Researcher: The target is the growth hormone-releasing hormone receptor from Eupercaria: MFCLHIRGVLLTLSLTATALSRLHPECEMLFQLEQEERSCLRLIEEQSNGSAEGCRPFWEAVVCWPRADVGETVHRPCPAFFSPFKNSTGSVSRNCTSAGWSRTSPPYHIACSVD

The starting antibody Fv, numbered sequentially along its heavy (HC) and light (LC) chains, is: VH: QVQLPESGPRLVKPSETLSLTCSVSGESELVLLDYFTWIRQHPGKGLEWIGNIFSSGSIYYSPSLKTRLTISIDTSKNQFYLRLNSATAADTAVYYCARRKMILELESREVRIKVVWGQGTTVTVSS VL: DIVMTQSPLSLPVTPGEPASISCRSSQSLTVSKRYTMLDWYLQKPGQSPQLLIYLASKRASGVPDRFSGSGSGTYFTLKISRVEAEDVGVYYCMQNFQTRVTFGQGTKVEIK

In silico complex, binder last:
Amino acid sequence: MFCLHIRGVLLTLSLTATALSRLHPECEMLFQLEQEERSCLRLIEEQSNGSAEGCRPFWEAVVCWPRADVGETVHRPCPAFFSPFKNSTGSVSRNCTSAGWSRTSPPYHIACSVD
Amino acid sequence: QVQLPESGPRLVKPSETLSLTCSVSGESELVLLDYFTWIRQHPGKGLEWIGNIFSSGSIYYSPSLKTRLTISIDTSKNQFYLRLNSATAADTAVYYCARRKMILELESREVRIKVVWGQGTTVTVSS
Amino acid sequence: DIVMTQSPLSLPVTPGEPASISCRSSQSLTVSKRYTMLDWYLQKPGQSPQLLIYLASKRASGVPDRFSGSGSGTYFTLKISRVEAEDVGVYYCMQNFQTRVTFGQGTKVEIK
Repeated sequence: MFCLHIRGVLLTLSLTATALSRLHPECEMLFQLEQEERSCLRLIEEQSNGSAEGCRPFWEAVVCWPRADVGETVHRPCPAFFSPFKNSTGSVSRNCTSAGWSRTSPPYHIACSVD
Repeated sequence: QVQLPESGPRLVKPSETLSLTCSVSGESELVLLDYFTWIRQHPGKGLEWIGNIFSSGSIYYSPSLKTRLTISIDTSKNQFYLRLNSATAADTAVYYCARRKMILELESREVRIKVVWGQGTTVTVSS
Repeated sequence: DIVMTQSPLSLPVTPGEPASISCRSSQSLTVSKRYTMLDWYLQKPGQSPQLLIYLASKRASGVPDRFSGSGSGTYFTLKISRVEAEDVGVYYCMQNFQTRVTFGQGTKVEIK
């Protein structure tokens, strides 16, 4: 009984890895976007239980922005799934002001383009 | 708008190599994936996928054609190529190229798909 | 291989009336609640194929809102709420869930 259950879990993990290797790149991209968004929504919920001061965390486009204090500048690299074959050095930043988050610098389409 | 004209010889002899070229006009936007697809259509039949080439360099071939098929890109000329070696009468078809993009629209935060098709090139393989 | 099966293969229509085409896949095409890897294409007589619907239900740019796609998992439907004469041609479903892309057999829509 227990050995079959353990073997079933191991077989499931193996089949999952094989399935991901055969997915169309569009399918993989959408799966990764959803995983990133889901992880960010969990972070937002966790940080909503803390201090309400400063700039609130949020999900935008392909980047998860954490909570920040007023006066802080936050940098985020372009998500890894934009550069599967190149080292991406692109990043975006935002300032946390007393009026909230600034716009990104540079804009996403400039920072995260693949050559 | 953007066009993908195909060009190449329309008549190919058996055992010779079928070679097609697809030319691209550019545009700019935030693109998650950008790739070319080659599709063919035999006389009176439906659509058959041949292969994909991604801007990342990844290439995927139809298993039935893989041993004879080469898809490549020359970025300096904005051209995508199809080569099918050892052509037979069974390769007589209309050949289409298409450019497919997966785009993230920043305002709506929506994923969108754009496809631009070529006009198709009729290729006849006959003795 | 994911086999795509369309029904009907021939669909005579009267302009102004609704039309419906179904597509069944041999495997689920679902990534998530939001994403299902299913396209619909129209090839008008003498023309290249054009994308109508992607991700099972999203209309491509410039496609009239009389076209709608629905379905998930393994069963999908394309509907035309009011057929127009310009809608004649062959409709194809396509999956890009796996690296090997496959099309349905096509459904020929023509004026009765």

Modeller: All structures and binding effects here are computed predictions, not measurements.

Researcher: Would HC R100G with LC F97I be a gain or a loss for binding?

Modeller: A predicted loss. Glycine in CDR-H3 gives up arginine's salt bridge and packing with target E26. Isoleucine in CDR-L3 keeps the backbone hydrogen bond to target H24 but loses the ring's contacts with L23 and C27. Either replacement could be responsible, and the starting design remains the current lead.

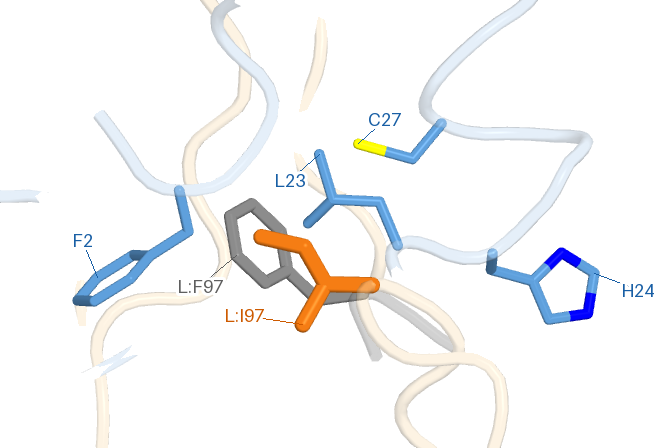
LC F97I, with the old side chain gray, the new one orange, and target F2, L23, H24 and C27 blue. Dashes in these pictures mark polar contacts in a single prediction; the text goes by what most predictions agree on, which may be fewer bonds.

Researcher: Are HC N52G and LC T99S worth making?

Modeller: Not for binding; no change is expected. Glycine in CDR-H2 removes only a glancing contact with target H24. Serine in CDR-L3 keeps the backbone pairing with target R22 and trades threonine's packing for hydrogen bonds to the S21 and R22 backbone. HC Y35 also loses its contacts with target H24 and E26, so gains and losses may cancel. Neither replacement is kept.

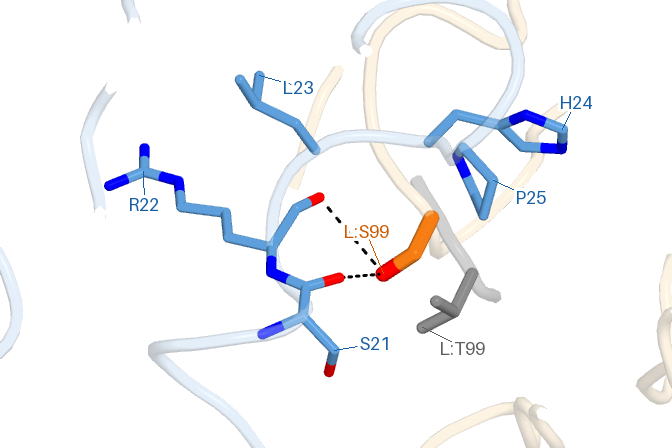
LC T99S beside target S21 through P25.

Researcher: Would HC L30K count as affinity maturation?

Modeller: Yes, predicted affinity rises, and this becomes the current lead. The CDR-H1 leucine rests against target H109, whereas lysine packs against and hydrogen-bonds to S113 and forms a salt bridge with D115. Charge pairing may help, but the pose also shifts, bringing HC L106 onto target A61 and F82, so the benefit could be indirect.

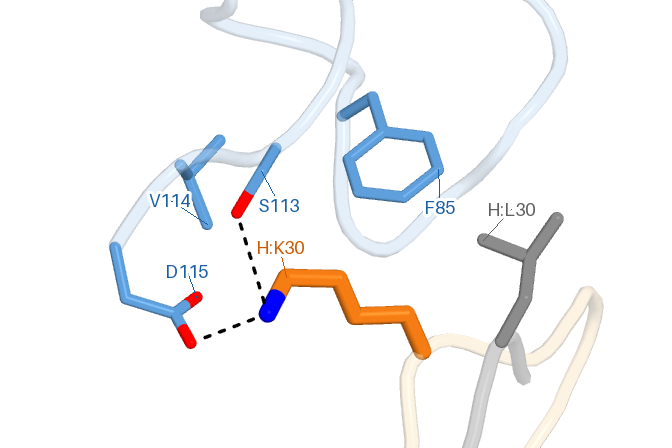
HC L30K near target F85, S113, V114 and D115, with the old binder laid onto the new pose.

Researcher: Would an HC L32P design lose grip on the target?

Modeller: No, its modelled grip stays the same. Proline in CDR-H1 retains leucine's contacts with target M29 and F82, adding P84 and a backbone hydrogen bond to S83. Neighbouring HC L33 leaves target M29, perhaps offsetting that. The current lead stands.

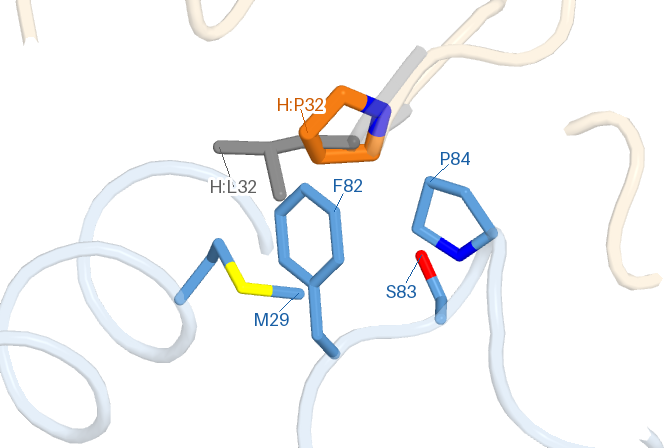
HC L32P with target M29, F82, S83 and P84.

Researcher: How would HC F54I with LC Y35L change engagement?

Modeller: It weakens predicted engagement, so both are dropped. Isoleucine in CDR-H2 still meets target P25, and leucine in CDR-L1 still meets target L30 and E34, though they may fit less snugly than the rings. Elsewhere, CDR-H1 loses packing against target M29 and E26, and LC R100 approaches the similarly charged target R22. The cost cannot be assigned to either replacement alone.

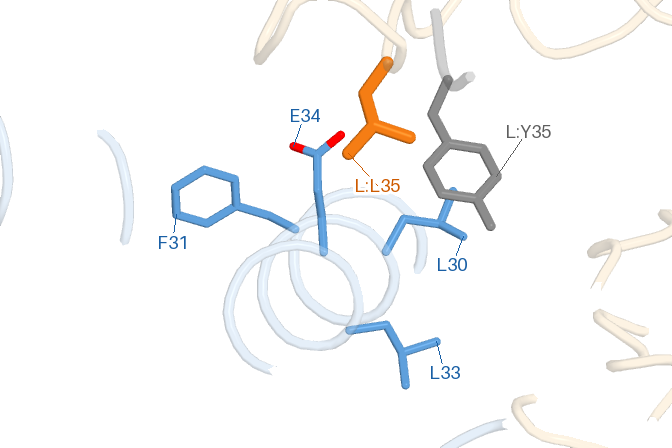
LC Y35L with target L30, F31, L33 and E34.

Researcher: How would binding shift if the binder took on LC F97W?

Modeller: It is not expected to shift. In the current lead, phenylalanine lies against target F2, C3, L23 and C27, with a backbone hydrogen bond to H24. Tryptophan reproduces all of this, and its larger ring finds no new partner. Phenylalanine stays.

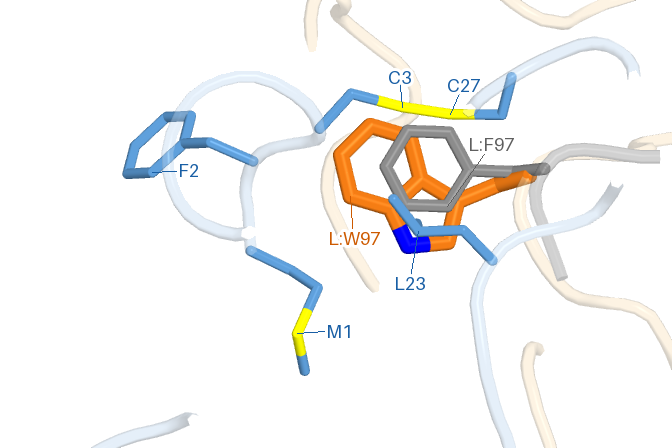
LC F97W among target M1, F2, C3, L23 and C27.

Researcher: Would HC L32P together with HC L104Y be a gain or a loss?

Modeller: A predicted gain, and both enter the current lead. In CDR-H3, leucine touches only target F82, while tyrosine spans target L33, A61, V62 and F82 and hydrogen-bonds to the A61 backbone. A ring tipped with a hydroxyl suits a hydrophobic patch with accessible backbone. Proline again adds target S83 and P84. Since it is neutral alone, tyrosine probably drives the gain, although the two may cooperate.

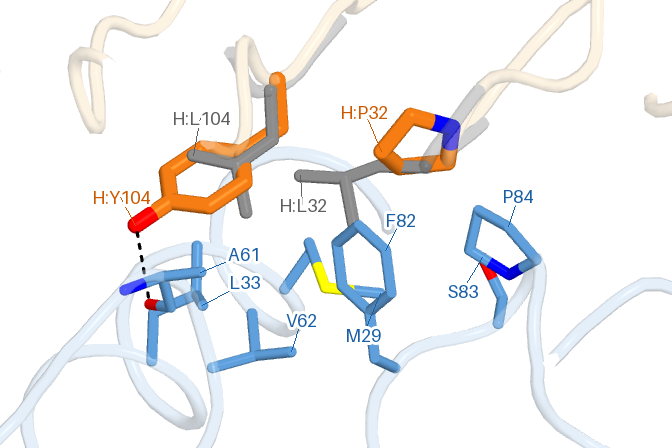
HC L32P and L104Y with target M29, L33, A61, V62, F82, S83 and P84.

Researcher: I'm thinking about HC K30Y with HC Y35R. Worth it?

Modeller: Probably not; binding is predicted to fall sharply, and neither is kept. In the current lead, HC K30 only grazes target P84 and V114, while HC Y35, also in CDR-H1, packs against and hydrogen-bonds to target H24 and E26. Losing that tyrosine is a plausible cause, but the new design cannot be placed reliably on the target, so its contacts are unknown.

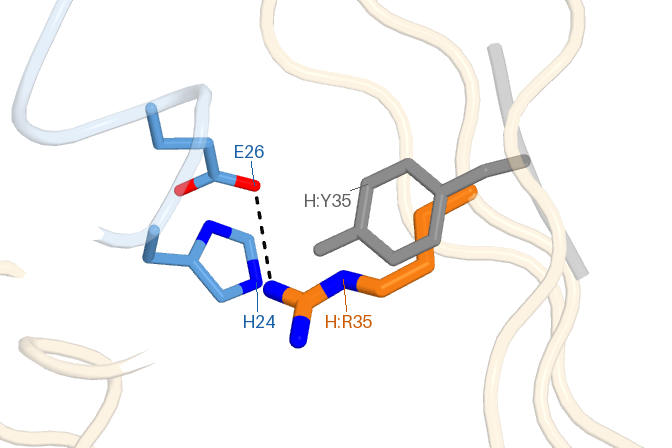
HC Y35R with target H24 and E26.

Researcher: Would HC N52Q plus HC Y60F mature affinity?

Modeller: No, computed affinity stays flat. Both sit in CDR-H2. The longer glutamine turns a marginal contact with target H24 into a hydrogen bond, and phenylalanine keeps target P25 while adding R22. The new bond may merely repay the cost of displacing water. Neither is carried forward.

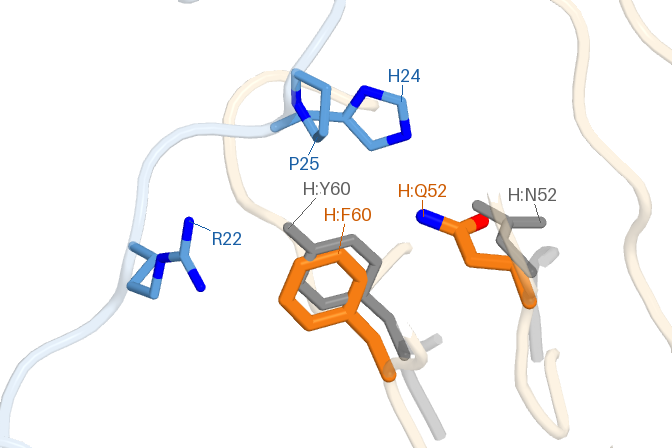
HC N52Q and Y60F with target R22, H24 and P25.

Researcher: With HC Y60F alone, would the binder lose grip?

Modeller: No, its predicted grip is unchanged. Either ring rests on target P25, suggesting that the hydroxyl contributes little. The current lead keeps tyrosine.

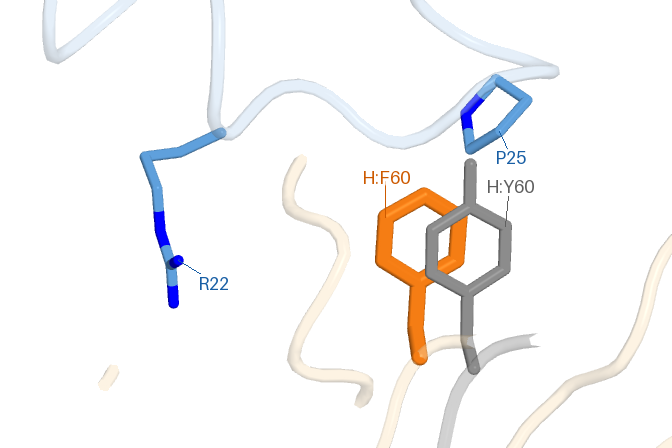
HC Y60F beside target R22 and P25.

Researcher: How would LC L55I affect engagement?

Modeller: It leaves modelled engagement unchanged and is not adopted. Both isomers only brush target L30 from CDR-L2, so moving the branch point probably matters little.

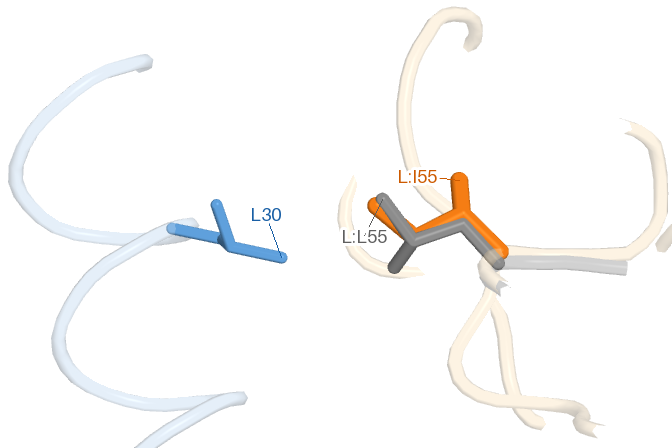
LC L55I near target L30.

Researcher: How would binding shift with HC I113V and LC N96D?

Modeller: It is predicted to weaken greatly. Valine in CDR-H3 loses just a faint contact with target E26. Aspartate in CDR-L3 still touches target H24, but replaces asparagine's hydrogen bond to E26 with a nearby negative charge. HC Y35 loses hold of that glutamate too. Repulsion is the likeliest explanation, though no design separates the two replacements. Both are discarded.

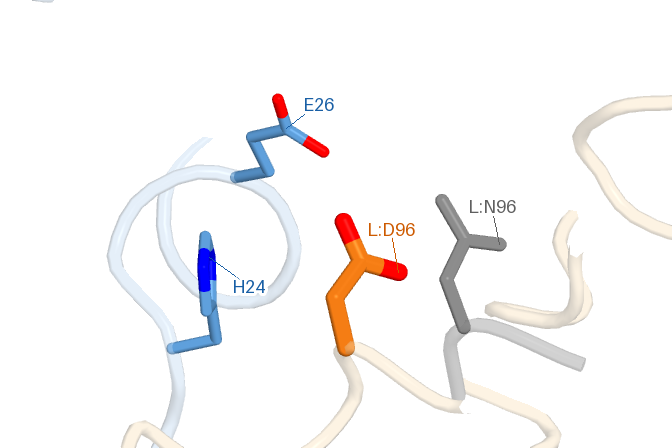
LC N96D with target H24 and E26.

Researcher: Would the reversions HC K30L and HC P32L be a gain or a loss?

Modeller: A predicted loss, so the current lead holds. HC L30 picks up target F82 and F85, while HC L32 keeps target M29 and F82 but gives up P84 and the hydrogen bond to S83. HC L106 also comes away from target V62 and F82. Together, the leucines may disturb how the two loops share this patch.

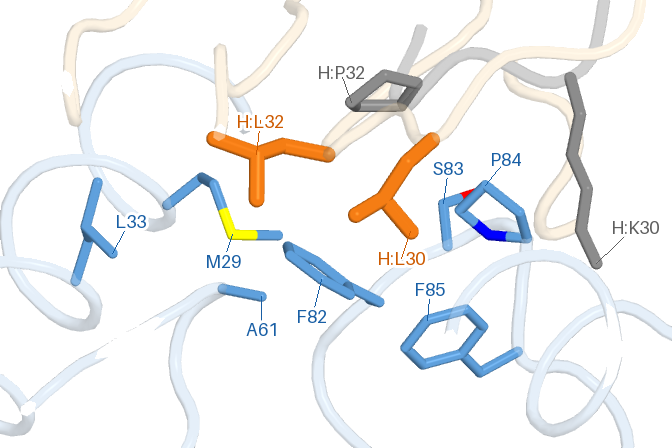
HC K30L and P32L with target M29, L33, A61 and F82 through F85.

Researcher: What about HC K30L with HC V31A? Worth it?

Modeller: Not for binding; the prediction is about level, and neither is kept. Both old CDR-H1 side chains only skim target P84, with lysine also near V114, and neither new one makes a lasting contact. Lysine therefore looks dispensable here. HC P32 loses target M29, F82 and S83, but HC L33 picks up M29 and S83, possibly compensating.

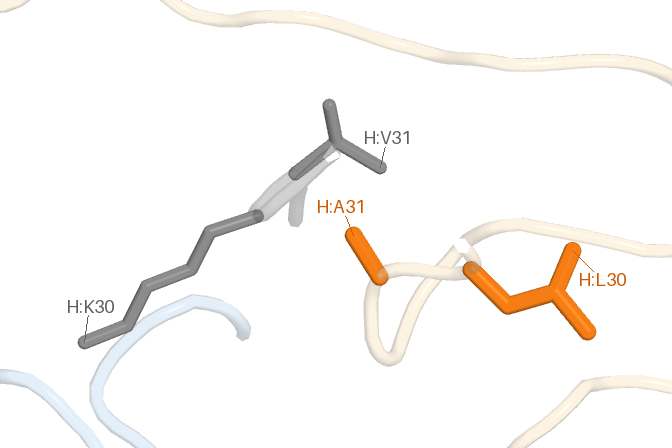
HC K30L and V31A, with the old binder laid onto the new pose and no target residue close enough to draw.

Researcher: Would HC Y60H with HC L106F be affinity-maturing?

Modeller: Yes, predicted affinity improves, and both join the current lead. Histidine preserves tyrosine's contact with target P25. In CDR-H3, phenylalanine keeps leucine's contacts with target A61, V62 and F82 and extends to F85 and Y108. Fuller packing among these aromatic residues could explain the gain, but neither replacement appears alone, so the credit belongs to the pair.

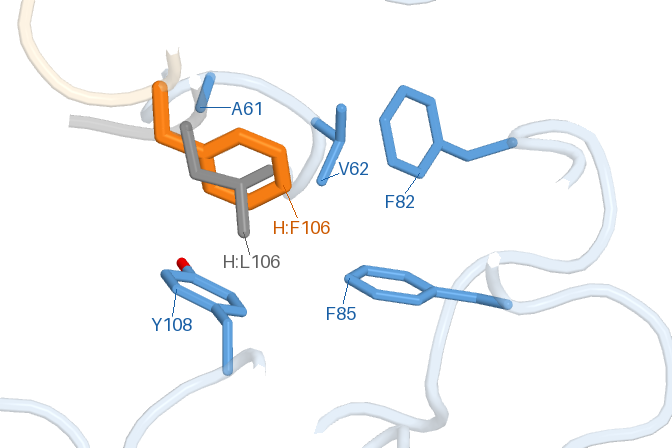
HC L106F with target A61, V62, F82, F85 and Y108.

Researcher: Which design is best overall?

Modeller: The one carrying HC L30K, L32P, Y60H, L104Y and L106F. It has a confidently modelled interface and is predicted to bind far better than the start: VH: QVQLPESGPRLVKPSETLSLTCSVSGESEKVPLDYFTWIRQHPGKGLEWIGNIFSSGSIHYSPSLKTRLTISIDTSKNQFYLRLNSATAADTAVYYCARRKMIYEFESREVRIKVVWGQGTTVTVSS VL: DIVMTQSPLSLPVTPGEPASISCRSSQSLTVSKRYTMLDWYLQKPGQSPQLLIYLASKRASGVPDRFSGSGSGTYFTLKISRVEAEDVGVYYCMQNFQTRVTFGQGTKVEIK

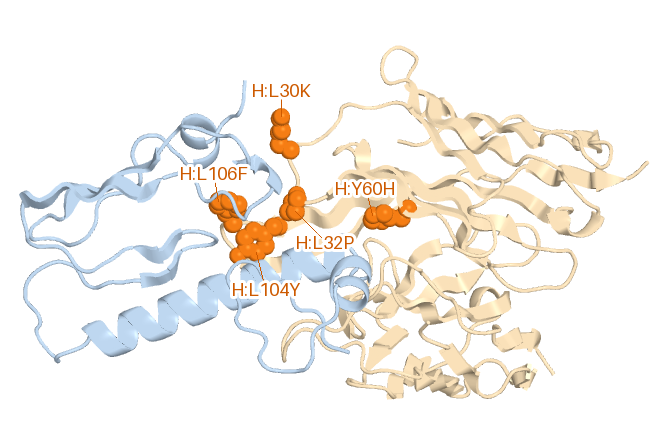
The final complex, with the target pale blue, the binder pale orange and side chains that differ from the start as orange spheres.

Researcher: What does this target want from a binder?

Modeller: The predictions favor a positive charge and hydrogen-bond donors around target E26, supplied by HC R100, HC Y35 and LC N96. They also favor aromatic residues at HC 104 and 106, covering the hydrophobic patch around target A61, V62 and F82, with HC P32 alongside, although those gains come from paired replacements.

Rings seem worth keeping at LC 97 against target L23 and C27, at HC 54 against target P25, and at LC 35 against target L30 and E34. LC R34 pairs with target E34 and E37, though no design varies it. HC 52, HC 60 and LC 55 appear tolerant, and the value of HC K30 seems to depend on its surroundings.

The predictions argue against stripping target E26 of its partners, placing an acid beside it, or trading interface rings for aliphatic side chains.